# Antibody variants against a Methylibium DUF4399 domain-containing protein

Target sequence: MSYRFALFLVSAVALSACVSKPPPGGNTPPSAAQGVYFIEPVDGSTVSSPVKVKFGLKGMTVRPAGELAEGTGHHHLLIDTAGPGQGNVIPADGSHLHFGKGQTETEVQLAPGSHVLKMQFADGLHQSYGEAMSASVRITVR

Starting antibody Fv: VH: QITLKESGPTLVKPTQTLTLTCTVSGFSLTDYMVNWIRQPPGKALEWLGVIGLSGGTMYNAAFMSRLTITKDNSKNQVVLTMNNMDPVDTATYYCARMEVGSGRRLIDYWGQGTLVTVSS VL: DIQMTQSPSSLSASVGDRVTITCKASQDISYSLAWYQQKPGKAPKLLIYDATKRYTGVPDRFSGSGYGTDFTFTISSLQPEDIATYFCQQYESTPFTFGQGTKLEIK

Here is the predicted structure of the unmutated complex.
Amino acid sequence: MSYRFALFLVSAVALSACVSKPPPGGNTPPSAAQGVYFIEPVDGSTVSSPVKVKFGLKGMTVRPAGELAEGTGHHHLLIDTAGPGQGNVIPADGSHLHFGKGQTETEVQLAPGSHVLKMQFADGLHQSYGEAMSASVRITVR
Amino acid sequence: QITLKESGPTLVKPTQTLTLTCTVSGFSLTDYMVNWIRQPPGKALEWLGVIGLSGGTMYNAAFMSRLTITKDNSKNQVVLTMNNMDPVDTATYYCARMEVGSGRRLIDYWGQGTLVTVSS
Amino acid sequence: DIQMTQSPSSLSASVGDRVTITCKASQDISYSLAWYQQKPGKAPKLLIYDATKRYTGVPDRFSGSGYGTDFTFTISSLQPEDIATYFCQQYESTPFTFGQGTKLEIK
């Protein structure tokens, strides 16, 4: 039953072709030229509130809101929500936190229980760069 | 007191280049973005573009081939340049301030506007 | 581009009347909608933002409602000084776009 199919090492050979890189999201820096990832918290971890969040970025530059240079933007943290699609503005409410001064880390108060944190990069007008510039982690807050 | 004031020619011939200057007071161009918006007589307002805090721009695609917005922070001036003017470009031209804090894109203060007539 | 369709194009009402104006967006704009008052020969003034919030100094008779694609602006009791053109603006995505306006006349 499939043990020898697992020994095909197709995953090993394909792994050398970078197919071993995990899907977008979580803590893994993306293989694509551009993307975002969580430095903290670690996906699947149990943490205390306030939760420390550190944002990773590849291929773009963090600039404050209101700066409109190509390849720049700033981070948003979405709490238990998927957020808007590419080109649309990210709402300003309790589940969509804006880091418009170019902050790359924060601490957030979260109720005990399971949470999904999503990082979303957006342009100087707060318009989402879409899923290619997003990442998610699941955490448990004790 | 927050003010914006548009200045420049009021009559332009077809094919000429329009240059308008917006002079601002009561706020810094390093803290607020400035839009250019026009209103043809009896018609809806049209957004032309915006200049950001560090001088980057975003233009309405309908105008971007003819449109340049620049600024000089030390002079409190934002300049609109629009090439190849046509009679359909006759409008009142406004500059307007925009706040971009925490998820906002709020146009809160407008200049009085300047009417530009394009005719032979 | 997001198109804003405003109705009616003109409206005549008496002092004290309740006035309503509507805007419809061609796609979902959430709450990213503002209402402006523009008196003849003057710059537009911001009245309502985020669909429902009154800007500083705006009298209580002005209000807004709606979410998504259908929005309503209301003057609860019309005053003589409210003679103006009123228009909506979406700011969900660029280019920012405006309704055609509603010219409000007293009488």

The site on this DUF4399 domain-containing protein consists mostly of loops, spanning A65 to L68, P84 to D93 and D123 to Q127. Antibody residues are marked VH or VL and numbered sequentially along each chain; unmarked residues belong to the target.

Each design is compared with the parent sequence, meaning the best one so far. All structures and outcomes here are computed predictions, untested by experiment.

## VH residues around target L68

What does VH M58S do to the interface? The methionine, in CDR-H2, rests against target L68 and L125. Predicted binding is much weaker, and the mutation is dropped. The serine design cannot be placed reliably on the target, so its contacts are unknown. Serine is probably too short to reach the surface that methionine covers.

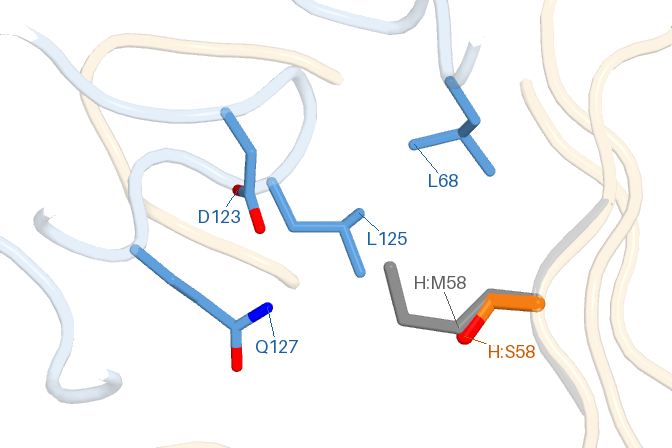
VH M58S is overlaid on the parent's pose, with the old side chain gray, the new one orange, and target L68, D123, L125 and Q127 blue. The close-ups each come from a single predicted structure, whose polar contacts are dashed; the description keeps to bonds found in a majority of the models.

How does VH G52A fare? This CDR-H2 glycine only grazes target G66 and L68. Computed binding goes down sharply, so glycine stays. No dependable binding arrangement emerges for this design either. The added methyl group may crowd the target loop, or CDR-H2 may need a backbone shape that glycine adopts more easily.

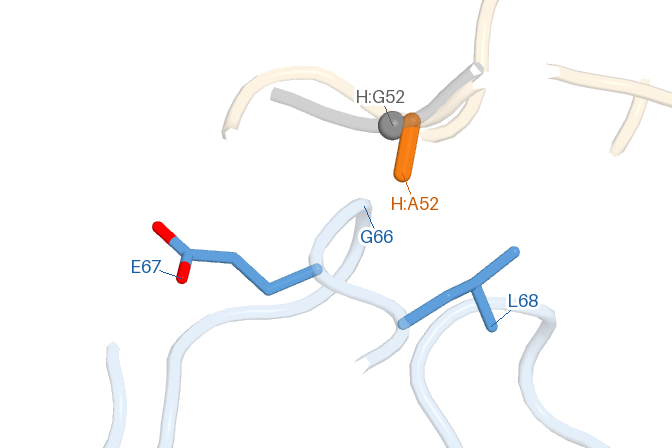
VH G52A is shown beside target G66, E67 and L68.

What follows from VH M33L? In CDR-H1, the methionine lies against target G66, L68 and L125. The mutation is predicted to be helpful, and this design becomes the parent sequence. Leucine keeps G66 and L68 but gives up L125; meanwhile VH M58 gains contact with D123 and VH V100 loses contact with G66. The shorter, less flexible leucine may fit this nonpolar patch at a lower cost in mobility, though the contacts alone do not explain the gain.

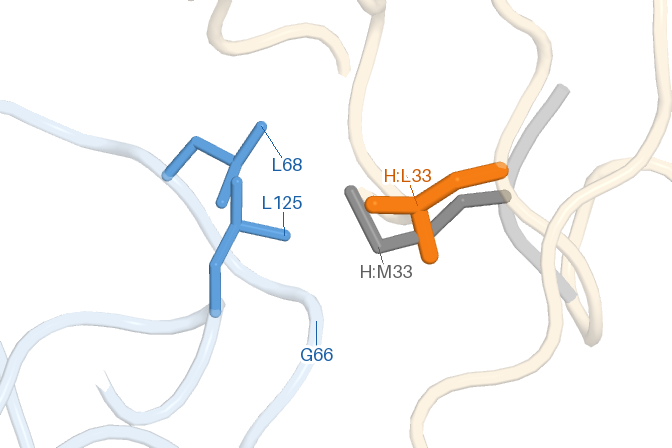
VH M33L appears with target G66, L68 and L125.

## The target loops carrying V89 and L125

What is the effect of VL E92Y? The CDR-L3 glutamate sits against target N88, and its backbone forms a hydrogen bond with that of V89. Tyrosine is expected to enhance affinity and is carried forward. It preserves both interactions while also packing against P84 and V89. An aromatic ring plausibly suits these nonpolar side chains better than a charged carboxylate does.

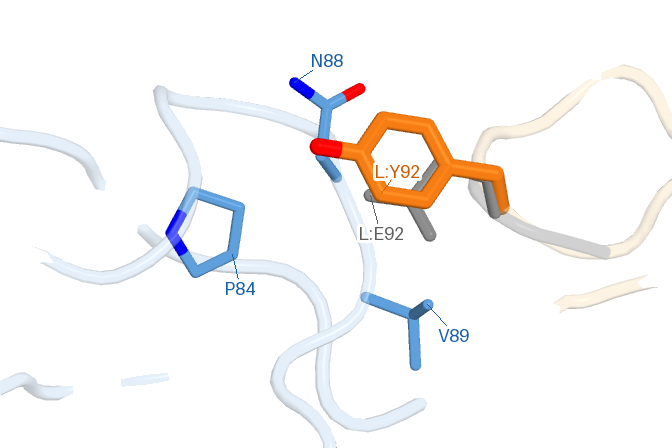
VL E92Y is drawn with target P84, N88 and V89, with the earlier binder superimposed on the new pose.

Does VH R104K change anything? This CDR-H3 arginine makes only glancing contact with target H126. Computed binding holds about level, and arginine is retained. Lysine is just as peripheral, while VL T94 settles against Q127 and VH R105 loses a hydrogen bond to it. Exchanging one long, positive side chain for another seems to matter little here.

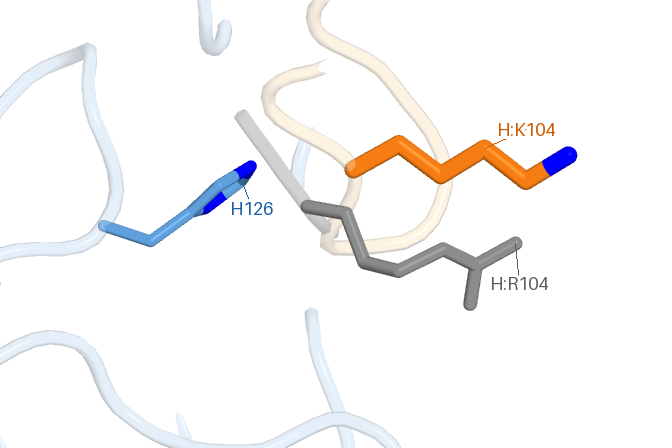
VH R104K is shown near target H126.

What happens with VH M58H? In the current parent sequence, the methionine contacts target L68, D123 and L125. Histidine is predicted to be harmless but offers no advantage, so it is not kept. It stays against L125 and forms a hydrogen bond to the G26 backbone, while VH R105 loses its packing against L125. Unlike serine, histidine may be large enough to reach the target and replace lost packing with a polar contact.

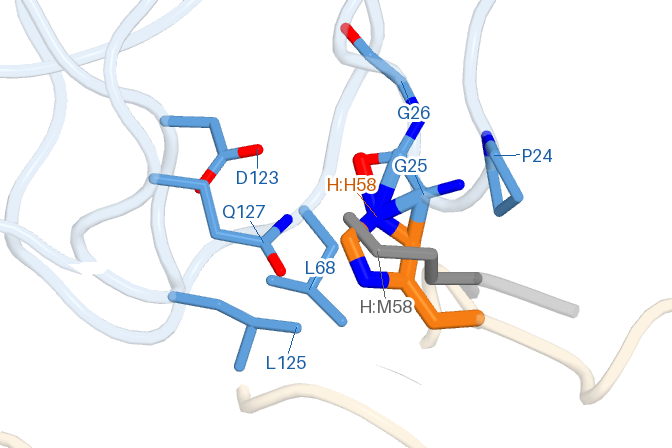
VH M58H is pictured among target residues including G26, L68, D123 and L125.

How does the interface respond to VH R105P? The CDR-H3 arginine lies against target V89, L125 and Q127, with hydrogen bonds to Q127 and the L125 backbone. Predicted binding is much stronger, and proline enters the parent sequence. It keeps only the V89 contact, while neighboring VH R104 gains a hydrogen bond to the A92 backbone. The contacts hardly account for so large a gain. Proline may hold the loop in a suitable shape, or spare it the cost of partly burying a charge.

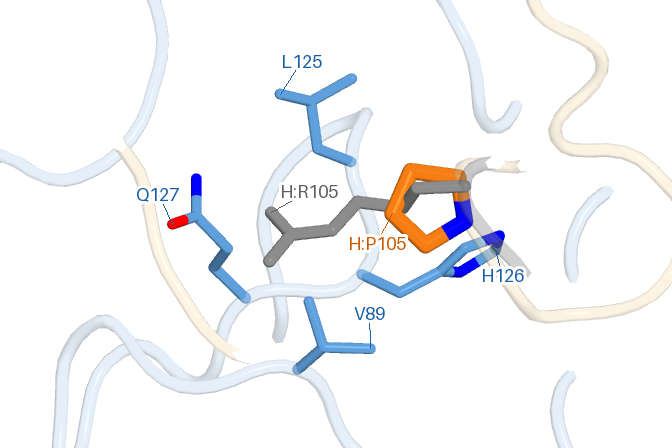
VH R105P is displayed with target V89, L125, H126 and Q127.

What comes of VL Y31F? The CDR-L1 tyrosine leans on target P91 and, in this parent sequence, forms a hydrogen bond with D93. The calculation has no real preference, and tyrosine remains. Phenylalanine keeps the P91 contact but lacks the hydroxyl for the bond. That bond apparently adds little, perhaps because water can satisfy the same groups.

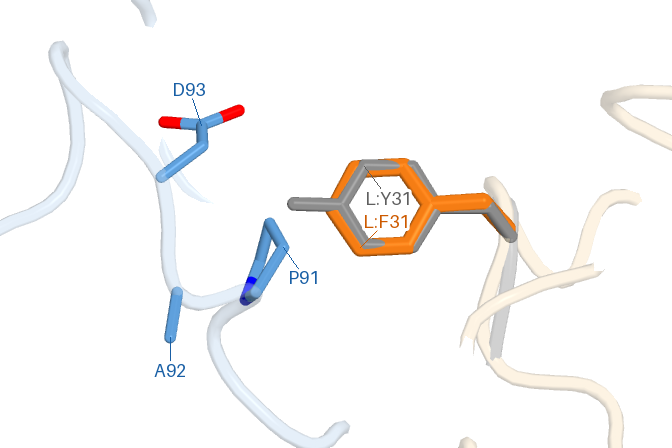
VL Y31F is seen alongside target P91, A92 and D93.

## CDR-H3 beside target A65

Where does VH V100R leave the design? The valine touches target A65, and its backbone forms a hydrogen bond with H126. Predicted binding is about the same, leaving the parent sequence unchanged. Arginine still contacts A65 and bonds to its backbone, but the H126 bond disappears; elsewhere, the VH G103 backbone gains a bond to H98. These gains and losses may cancel.

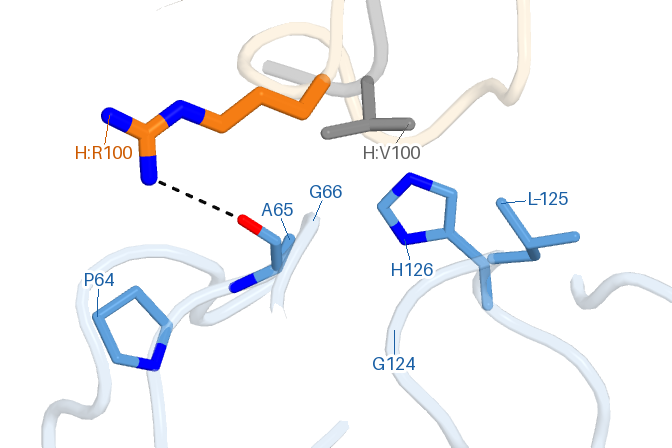
VH V100R is shown with nearby target residues, including A65, G66 and H126.

And what about VH V100T? It replaces the same valine, with its A65 contact and backbone bond to H126. Computed binding again hardly moves, and valine is kept. Threonine maintains both interactions, adds packing against G66 and forms a hydrogen bond to the G66 backbone. Its valine-like shape probably preserves the fit, while the new bond may only repay the cost of taking a hydroxyl out of water.

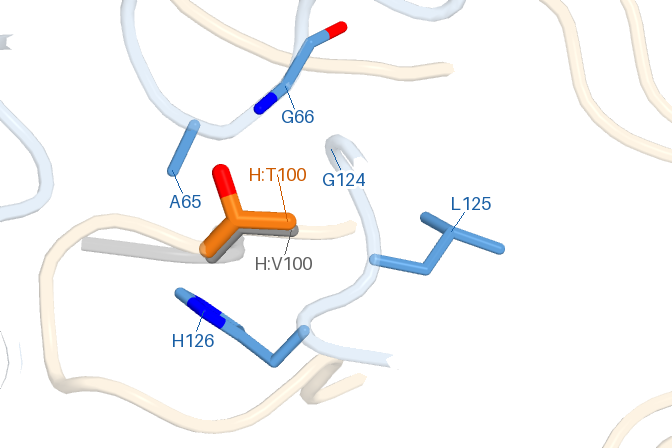
VH V100T appears amid target residues including A65, G66 and H126.

## CDR-H2 along target G66 to A69

What does VH G56V bring about? The glycine just brushes target L68. Valine is predicted to be harmless, without a benefit that would carry it forward. It packs against L68 and A69, while VH M58 reaches G26 and VH Y59 reaches P24. There seems to be more room here than at VH G52, although strain in the loop could offset the extra packing.

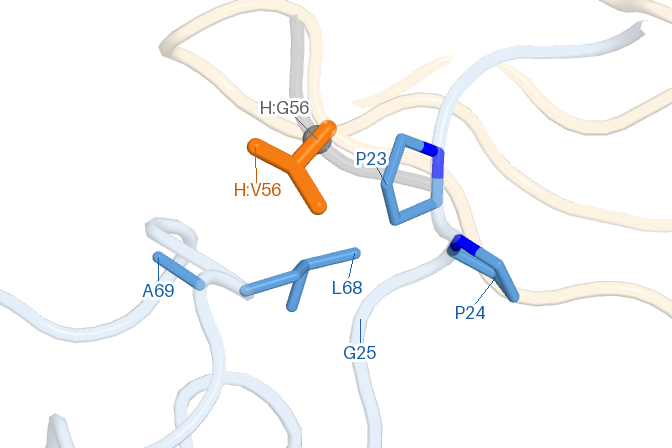
VH G56V is drawn near target residues including P24, L68 and A69.

How does VH L53Q compare? The leucine rests on target G66, and their backbones share a hydrogen bond. Expected affinity is essentially unchanged, so leucine stays. Glutamine reproduces both interactions, and VH S54 comes to lie against E67. This position probably works largely through its backbone, which either residue can supply.

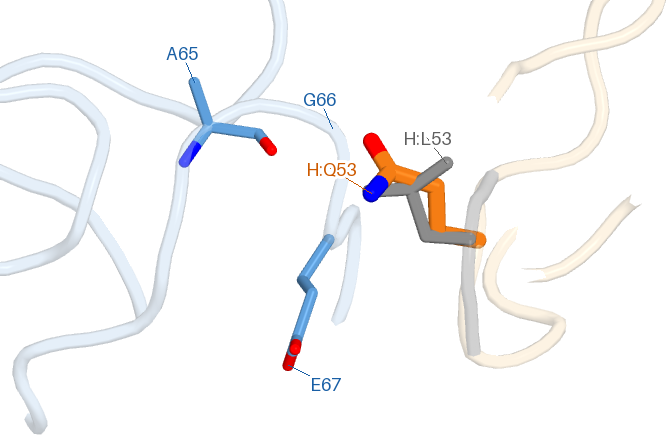
VH L53Q is shown next to target A65, G66 and E67.

What results from VH S54R? In the parent sequence, the serine has only marginal contact with target E67. The mutation is neither favored nor disfavored by the calculation and is set aside. Arginine packs against E67 and forms a salt bridge with it, but also approaches the positive R63. Repulsion from that neighbor may cancel the attraction.

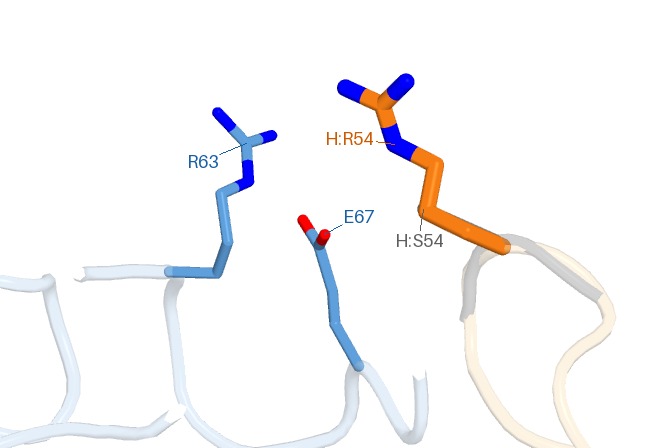
VH S54R is pictured with target R63 and E67.

How does VH M58R play out? The methionine again starts against target L68, D123 and L125. Predicted binding stays at a similar level, and methionine is retained. Arginine instead touches G26, forms a salt bridge with D123 and makes a hydrogen bond to Q127, while VL T94 loses its backbone bond to Q127. Taken with serine and histidine, this suggests that the position needs reach more than one particular chemistry.

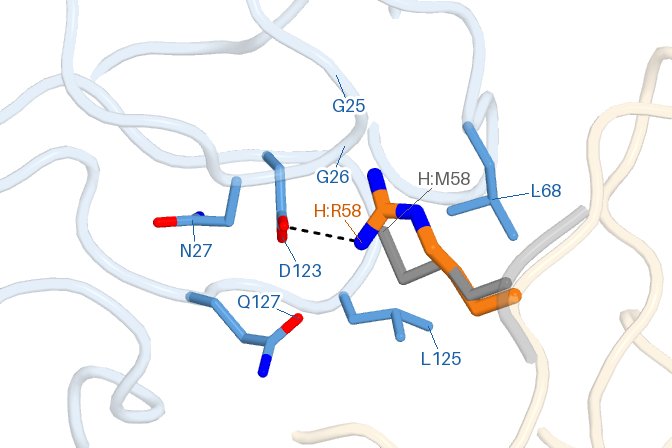
VH M58R is displayed among target residues including G26, D123, L125 and Q127.

## The interface as a whole

The best design combines VH M33L, VH R105P and VL E92Y. Its predicted binding is much stronger than that of the starting antibody, and its interface is modelled with confidence.

Its sequence: VH: QITLKESGPTLVKPTQTLTLTCTVSGFSLTDYLVNWIRQPPGKALEWLGVIGLSGGTMYNAAFMSRLTITKDNSKNQVVLTMNNMDPVDTATYYCARMEVGSGRPLIDYWGQGTLVTVSS VL: DIQMTQSPSSLSASVGDRVTITCKASQDISYSLAWYQQKPGKAPKLLIYDATKRYTGVPDRFSGSGYGTDFTFTISSLQPEDIATYFCQQYYSTPFTFGQGTKLEIK

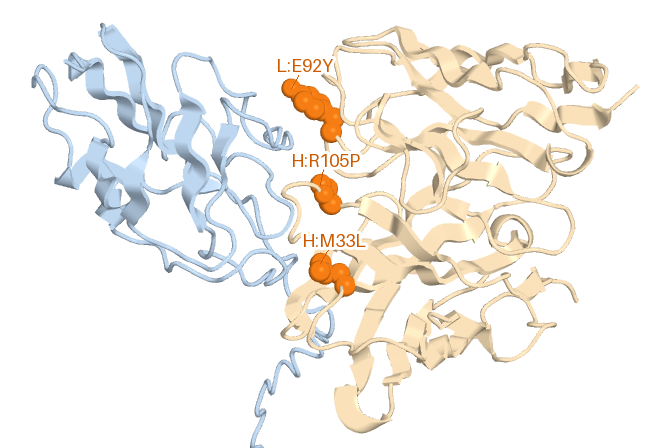
The whole complex shows the target in pale blue and the antibody in pale orange, with side chains that differ from the start as orange spheres.

The predictions favor a binder that covers the nonpolar parts of these target loops. Around L68 and L125, that means leucine at VH 33 and a side chain with reach at VH 58, whether methionine, histidine or arginine. Around P84, V89 and P91, they favor tyrosine at VL 92 and especially proline at VH 105, while tyrosine or phenylalanine serves at VL 31. Backbone hydrogen bonds from VH 53 to G66 and from VL 92 to V89 accompany this packing.

The calculation argues against shortening VH 58 to serine or enlarging VH G52, even to alanine, and against the charged starting residues at VL 92 and VH 105. The mutations tried at VH 53, 54, 56, 100 and 104 are tolerated, but an extra hydrogen bond or salt bridge is not by itself enough to raise predicted affinity.